Designing a minibinder against bacterial thiol peroxidase

The surface that this binder covers on bacterial thiol peroxidase is built mostly from loops, with contributions from helix and strand. It mixes nonpolar side chains, including leucines, a phenylalanine and a methionine, with acidic and basic ones.

Target sequence: MAAITFKGKPVTTGGSLPKPGTKAPEFRLVDKDLADRHLSDWKGKVKIINIVPSLDTSVCALSAKRFDAEILKEPEIVVLTVSCDLPFAQDRFCKTEGVSNIIALSQMRDKDFGRDYGAEITDGPLEGLLSRAVVVADRDGTVVYTQQVPEIGYEPDYEAALAAARKALAR

The starting binder is a helical protein of 71 residues: GSPRAAEEVLAELERAGFSAEERALVRRLFRYMDFPAAVAKFRIYLEDLERAREQVRDVERYLEAWERARR

A model of the two together, with the target as the first chain:
Amino acid sequence: MAAITFKGKPVTTGGSLPKPGTKAPEFRLVDKDLADRHLSDWKGKVKIINIVPSLDTSVCALSAKRFDAEILKEPEIVVLTVSCDLPFAQDRFCKTEGVSNIIALSQMRDKDFGRDYGAEITDGPLEGLLSRAVVVADRDGTVVYTQQVPEIGYEPDYEAALAAARKALAR
Amino acid sequence: GSPRAAEEVLAELERAGFSAEERALVRRLFRYMDFPAAVAKFRIYLEDLERAREQVRDVERYLEAWERARR
């Protein structure tokens, strides 16, 4: 359970992010073609799991665009941007913002991702959505870095997440 | 997310001019999604009615896809 804020007001999450050194939980999320996708679909790649409350907000848009640009020349790093947005909305966002390198995934079928990653917001106006967080997993799915962003309106630490991903890639 | 929160969203859709048919589709979608997440998303969309209309227009496509996938 994390104590975070939204516009300075307290909100809570239902759990904590997966601890470094543990296996990132498997998931079932939905892509823009309404296909079920799993963490294991990207085995062998370093995964940056970019967790956001809603792609429709400016900070979520900035995080998706920043990660998109940073991995342009990194074919062995994948950015999975996860939200409760519905897949067609995610697809429109990517097309509108010119974001083509990240993969948008939707928690539309169940609550398992938010529960297993400890990212579900459990109170306040964003109840049911995902908090802002980053989880980096290595090629085998082992967590090597996490960040719970303490204020939902803040951007994540892109430099730290990318550094962790590049370090995991060099192994 | 509670039944009361979902009824508030549906009532706001009514006040914004969405038809009874459109609202019934959204109510059906709420049965397929995690209810608190669906309610929170629509509250955000209602801050910008064009976004809300886009999502409501998609609902039939989602329901059709969900109906096919349940087999």
């Amino acid at each position: 359970m994390a104590a975070i804020t939204f516009k300075g007001k307290p909100v809570t999450t239902g759990g904590s992010l997966p601890k470094p050194g543990t296996k990132a939980p498997e998931f079932r999320l939905v892509d823009k073609d309404l296909a079920d996708r799993h963490l294991s679909d990207w085995k062998g790649k370093v995964k940056i799991i970019n967790i956001v409350p809603s792609l429709d907000t400016s900070v979520c848009a900035l995080s998706a665009k920043r990660f998109d640009a940073e991995i342009l020349k990194e074919p062995e790093i994948v950015v999975l941007t996860v939200s409760c947005d519905l897949p067609f909305a995610q697809d429109r966002f990517c097309k509108t913002e010119g974001v083509s390198n990240i993969i948008a995934l939707s928690q539309m079928r169940d609550k398992d991702f938010g529960r297993d990653y400890g990212a579900e917001i459990t109170d306040g106006p964003l109840e049911g959505l995902l908090s802002r967080a980053v989880v980096v997993a290595d090629r085998d799915g082992t967590v090597v870095y996490t960040q719970q962003v303490p204020e939902i309106g803040y951007e994540p630490d892109y430099e730290a997440a990318l550094a962790a991903a590049r370090k995991a890639l060099a192994r | 997310g509670s039944p009361r929160a979902a009824e508030e969203v549906l009532a706001e859709l009514e006040r914004a001019g969405f038809s009874a048919e459109e609202r019934a589709l959204v109510r059906r979608l709420f049965r397929y999604m995690d209810f608190p997440a669906a309610v929170a998303k629509f509250r955000i969309y209602l801050e910008d009615l064009e976004r809300a209309r886009e999502q409501v227009r998609d609902v039939e496509r989602y329901l059709e896809a969900w109906e096919r996938a349940r087999r």

Each step makes one or two substitutions in the incumbent, the best design so far, and compares the result with it. All structures and outcomes come from computational prediction, and none has been checked by experiment.

Step 1. D58N and R61H alter the binder's fourth helix, where Asp58 and Arg61 both lie against target Phe88 and Asp58 forms a salt bridge with target Arg92. The result is a large predicted loss, and the starting design stays. The variant cannot be placed reliably on the target. Removing the charge that pairs with Arg92 is a plausible cause, though either substitution could be responsible.

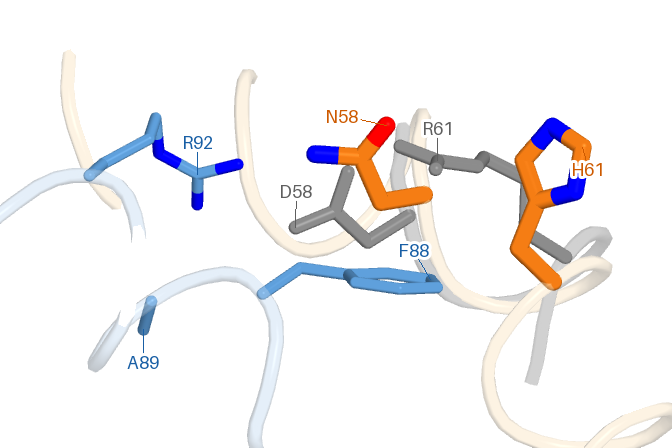
D58N and R61H are laid onto the earlier design's pose, with old side chains gray, new ones orange, and target Phe88, Ala89 and Arg92 blue. Throughout, dashed lines are the polar contacts of just the one model drawn; the text counts only contacts that most of the models share.

Step 2. I44Q and W66V replace binder Ile44, which grazes target Ser54, Leu126 and Leu129, and binder Trp66, which rests on target Met108. Predicted binding is reduced. No dependable binding arrangement emerges, perhaps because both substitutions remove nonpolar surface.

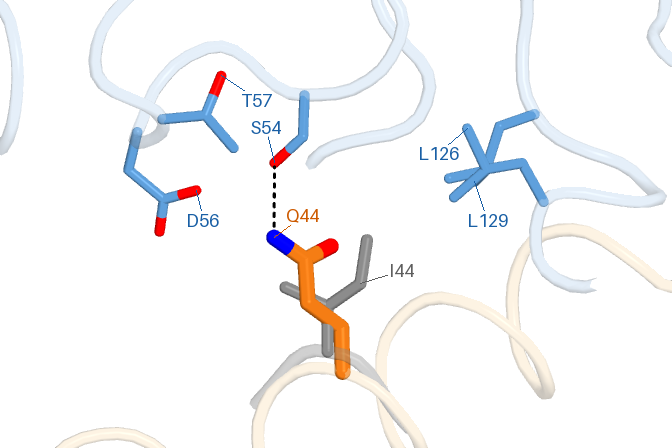
I44Q is shown near target Ser54, Thr57, Leu126 and Leu129.

Step 3. Y32L changes a binder tyrosine that brushes target Met108, while E54R reverses the charge of a glutamate paired with target Arg92. Together they are predicted to diminish binding. The binder's placement becomes uncertain, and repulsion between the two arginines may contribute.

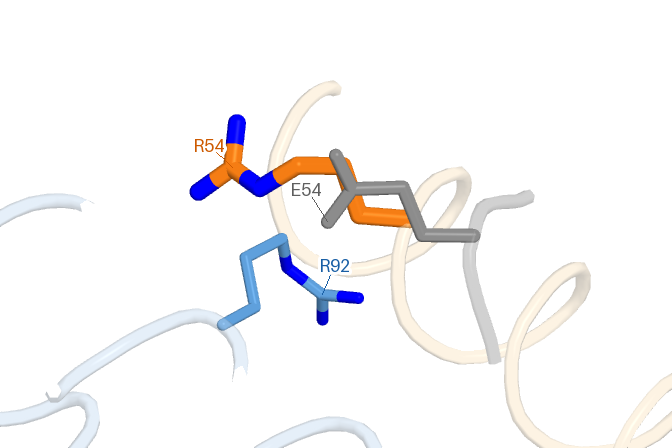
E54R is shown beside target Arg92.

Step 4. E54L alone replaces the same partner of target Arg92 with an uncharged side chain. This brings a predicted loss, again without a reliable pose. Since leucine introduces no charge repulsion, the salt bridge itself probably matters.

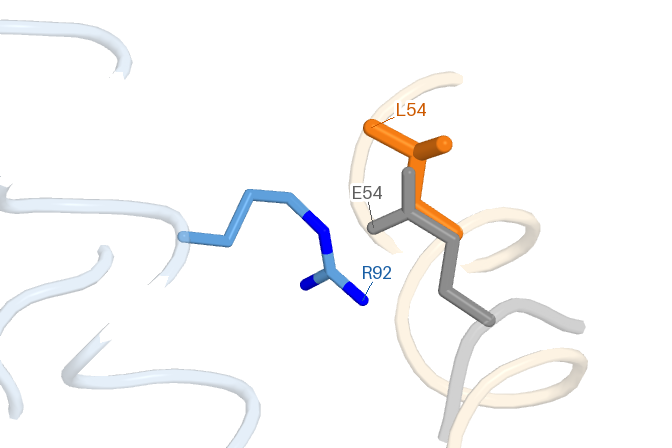
E54L appears next to target Arg92.

Step 5. Y45R and Y62F replace two binder tyrosines. Tyr45 lightly contacts target Asp56, Asp85 and Ala89, while Tyr62 lies along target Leu86, Pro87 and Phe88 and hydrogen-bonds to the Phe88 backbone. Predicted binding is reduced, and the complex is poorly defined. Phenylalanine lacks tyrosine's hydrogen-bonding hydroxyl, but that effect cannot be separated from the new arginine's.

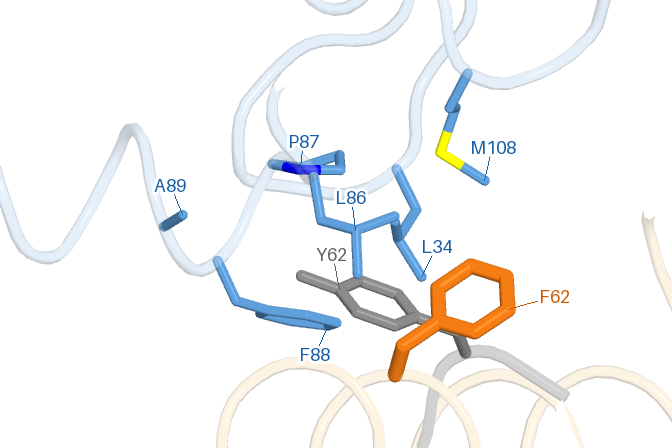
Y62F is shown with target Leu86, Pro87, Phe88 and Met108.

Step 6. K41L and A69E come together. Binder Lys41 forms salt bridges with target Asp56 and Asp85, hydrogen-bonds to Ser54 and touches Leu129; binder Ala69 has no stable contact. The pair is predicted to boost binding and is carried forward. Leu41 nestles against target Cys84, Asp85 and Leu129, and Glu69 pairs with target Arg109. Binder Ile44 now meets target Thr57, and binder Tyr45 hydrogen-bonds to target Asp85. Leucine may suit this partly nonpolar site because it avoids the cost of stripping water from a charge.

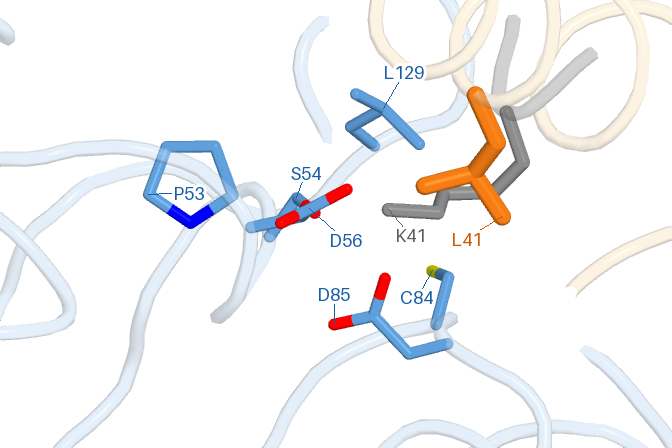
K41L sits among target Ser54, Asp56, Cys84, Asp85 and Leu129.

Step 7. L41Q makes the binder residue against target Cys84, Asp85 and Leu129 polar, and D48N alters a loop residue with no lasting contact. The outcome is a predicted loss. Gln41 still reaches Cys84 and Leu129 and hydrogen-bonds to Asp85, while binder Asn48 stays unengaged. The hydrogen bond probably fails to repay the loss of leucine's nonpolar surface.

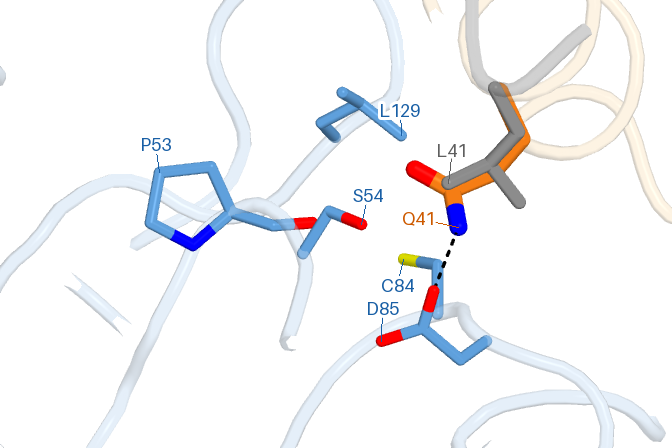
L41Q is shown with target Cys84, Asp85 and Leu129.

Step 8. L49I changes a binder residue without a consistent target contact, and E69A removes the glutamate paired with target Arg109. Predicted binding is essentially unchanged, so the incumbent keeps Leu49 and Glu69. Neither new residue engages the target. The salt bridge appears dispensable, which points to K41L as the main source of the predicted gain in step 6.

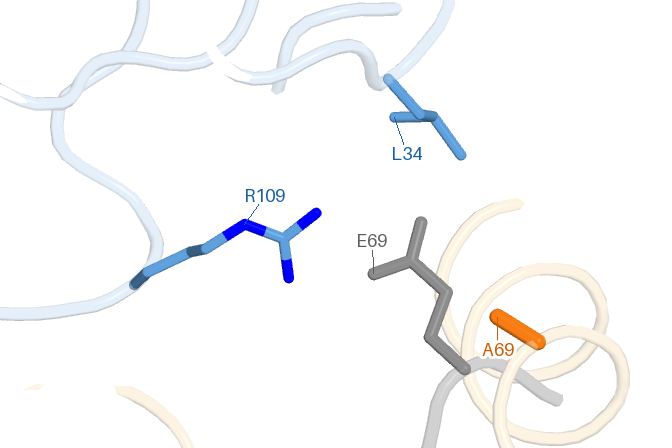
E69A is shown near target Leu34 and Arg109.

Step 9. M33Y and D34N alter a binder loop in which Met33 currently touches target Cys84 and Asp34 forms a salt bridge with target Lys111. Predicted binding is improved, and this variant becomes the incumbent. Tyr33 hydrogen-bonds to the Cys84 backbone and lies against target Leu86 and Met108, plausibly anchoring the loop. Asn34 still touches Lys111, without the charge pairing. Binder Pro36 gains contact with target Gly128, while binder Arg51 loses a hydrogen bond to the backbone of target Asp56.

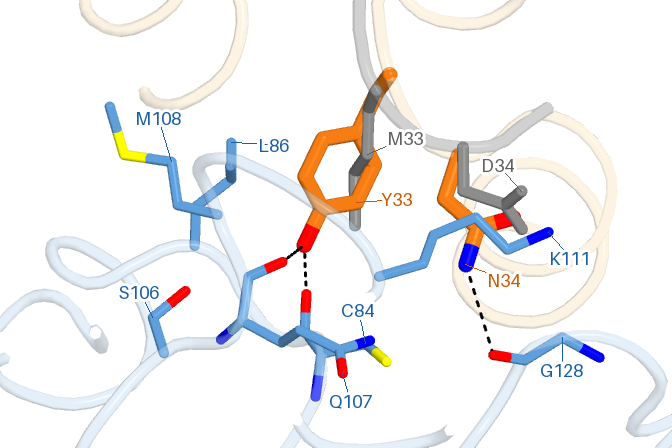
M33Y and D34N appear with target Cys84, Leu86, Met108 and Lys111.

Step 10. Y33M restores methionine in place of the tyrosine contacting target Cys84, Leu86 and Met108, leaving binder Asn34 in place. The reversal is predicted to diminish binding. Met33 holds no steady contact, and binder Pro36 parts from target Gly128. This single change supports tyrosine as the useful substitution in step 9.

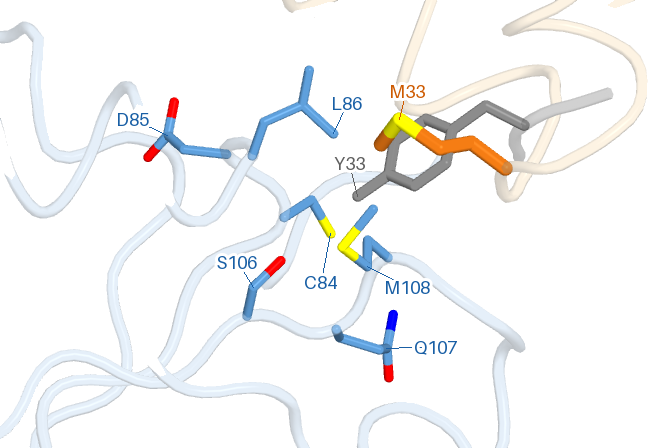
Y33M is shown beside target Cys84, Leu86 and Met108.

Step 11. Y33V exchanges the same tyrosine, with its hydrogen bond to target Cys84, for a short, branched residue. A predicted loss follows. Val33 only skims target Met108, and binder Pro36 again loses target Gly128. Valine seems to lack both the reach and the hydroxyl that this site favors.

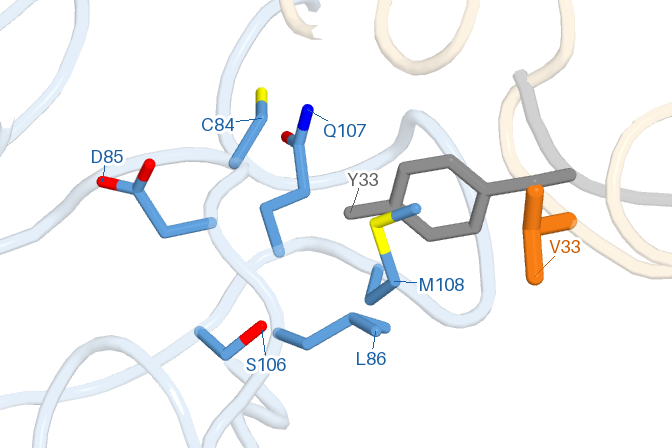
Y33V appears near target Cys84, Leu86 and Met108.

Step 12. V59I and R61I replace binder Val59, in marginal contact with target Leu86, and binder Arg61, which leans on target Phe88. Predicted binding is reduced. Ile61 still meets Phe88 and Ile59 has no regular partner, so the contacts offer little explanation.

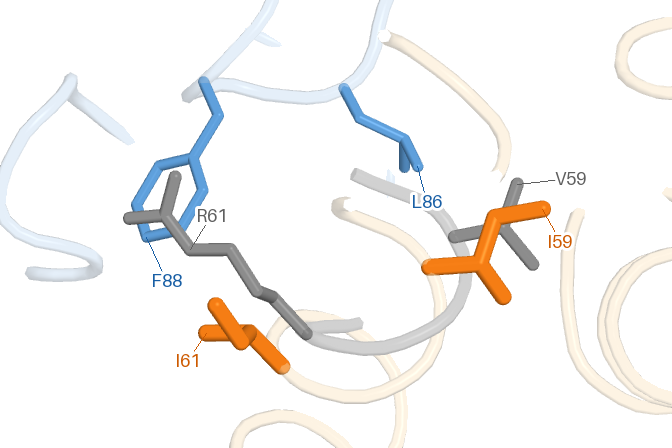
R61I and V59I are shown with target Leu86 and Phe88.

Step 13. P36K and L41M alter the binder's third helix, where Pro36 covers target Glu127 and Gly128, and Leu41 meets target Cys84, Asp85 and Leu129. The combination gives a predicted loss. Lys36 forms a salt bridge with Glu127 but leaves Gly128, while Met41 keeps leucine's partners. Both new side chains are more flexible and may fit less snugly.

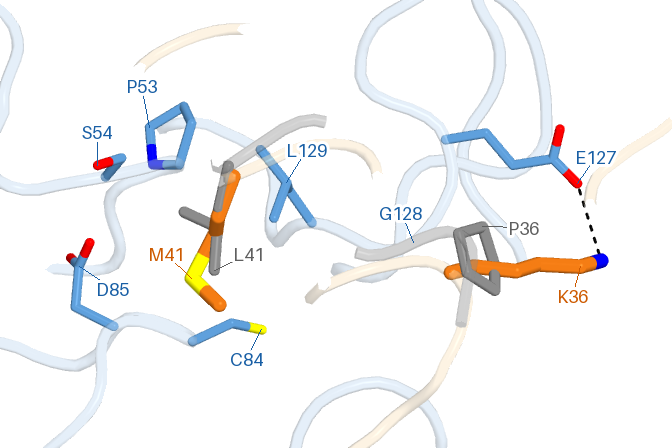
L41M and P36K appear with target Cys84, Asp85, Glu127, Gly128 and Leu129.

Step 14. A37F puts an aromatic ring where binder Ala37 sits against target Cys84 and Gly128. Predicted binding is sharply reduced. Phe37 adds contact with target Leu129, but binder Tyr33 loses its Cys84 hydrogen bond and its contact with target Leu86, and binder Pro36 leaves Gly128. The ring probably wedges the surfaces apart.

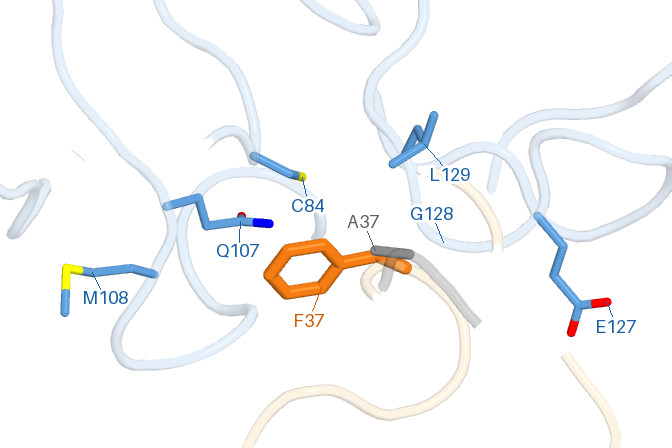
A37F sits among target Cys84, Met108, Gly128 and Leu129.

Step 15. Y33N replaces the tyrosine against target Cys84, Leu86 and Met108, and D58E lengthens the aspartate against target Phe88 and Arg92. They are predicted to diminish binding. Glu58 keeps those partners and adds a hydrogen bond to the backbone of target Ala89, and binder Asn34, Val59 and Trp66 also gain contacts. However, Asn33 merely grazes target Arg109, and binder Pro36 loses target Gly128. Losing the tyrosine likely outweighs the additions, though D58E is not tested alone.

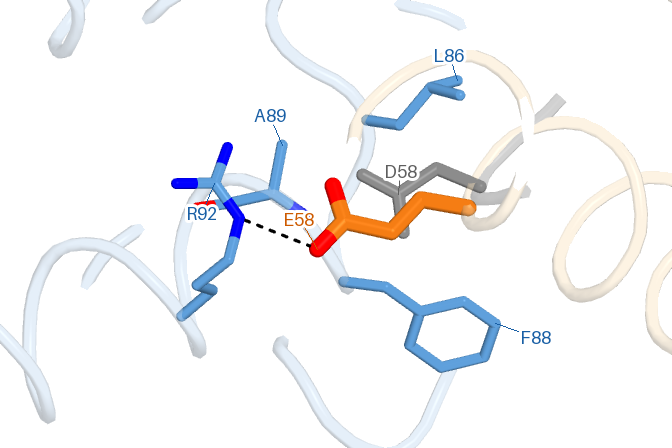
D58E is shown with target Leu86, Phe88, Ala89 and Arg92.

Step 16. A40F enlarges the binder alanine that rests against target Leu126 and Leu129. The predicted loss is large. Phe40 also reaches target Pro125, and binder Tyr45 and Trp66 gain contacts, but binder Pro36 and Ala37 leave target Gly128 and binder Tyr62 leaves target Leu86. As in step 14, extra bulk seems to shift the binder out of its close fit.

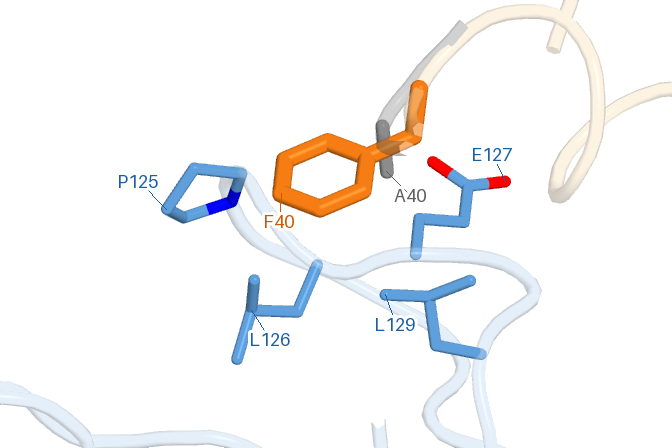
A40F appears beside target Pro125, Leu126, Glu127 and Leu129.

Step 17. R43E reverses the charge of binder Arg43, which only brushes target Pro125. The result is a predicted gain, and the substitution is kept. Glu43 touches Pro125 just as lightly, so direct contacts do not explain the difference.

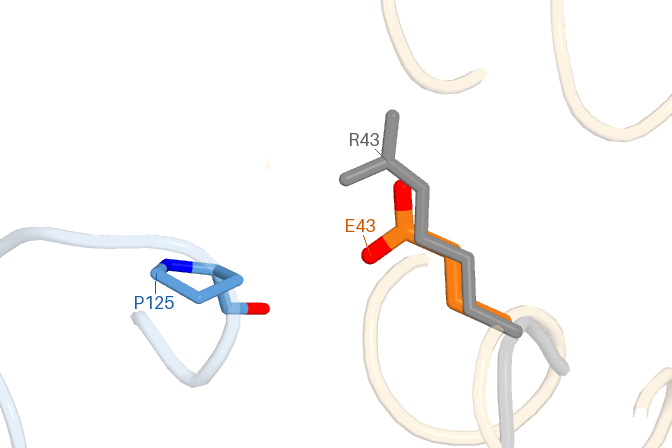
R43E is shown near target Pro125.

The best design is the incumbent after step 17, carrying M33Y, D34N, K41L, R43E and A69E. Its predicted binding is greatly improved over the start, and its interface is modelled with confidence.

Final sequence: GSPRAAEEVLAELERAGFSAEERALVRRLFRYYNFPAAVALFEIYLEDLERAREQVRDVERYLEAWERERR

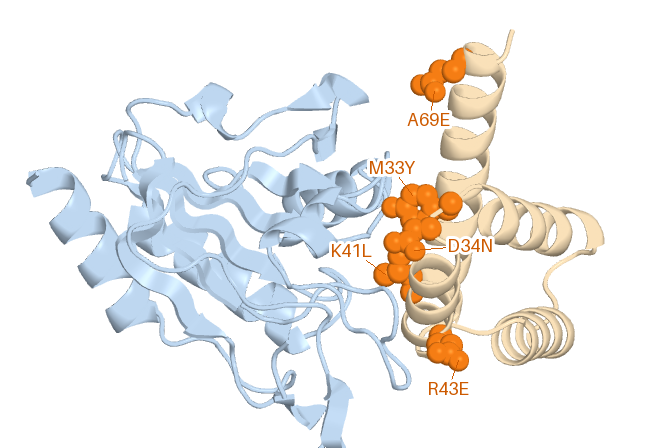
The final complex shows the target in pale blue and the binder in pale orange, with side chains that differ from the start as orange spheres.

Against this target, the predictions favor tyrosine at binder position 33, where it reaches the backbone of target Cys84 and covers Leu86 and Met108. They favor leucine at 41, facing target Cys84, Asp85 and Leu129. Proline at 36 and small residues at 37 and 40 appear to let the third helix lie close to the target loop around Gly128. Glutamate is preferred to arginine at 43, for reasons that remain unclear.

On the fourth helix, the predictions favor glutamate at 54 opposite target Arg92. Binder Asp58, Arg61 and Tyr62, over target Leu86, Phe88 and Arg92, also look worth keeping, as do binder Ile44, Tyr45 and Trp66, though that evidence comes only from paired substitutions. The salt bridge from binder Glu69 seems optional. The changes to avoid are bulky rings at 37 or 40, removal of the acid at 54, and replacement of Tyr33, even when new contacts appear elsewhere.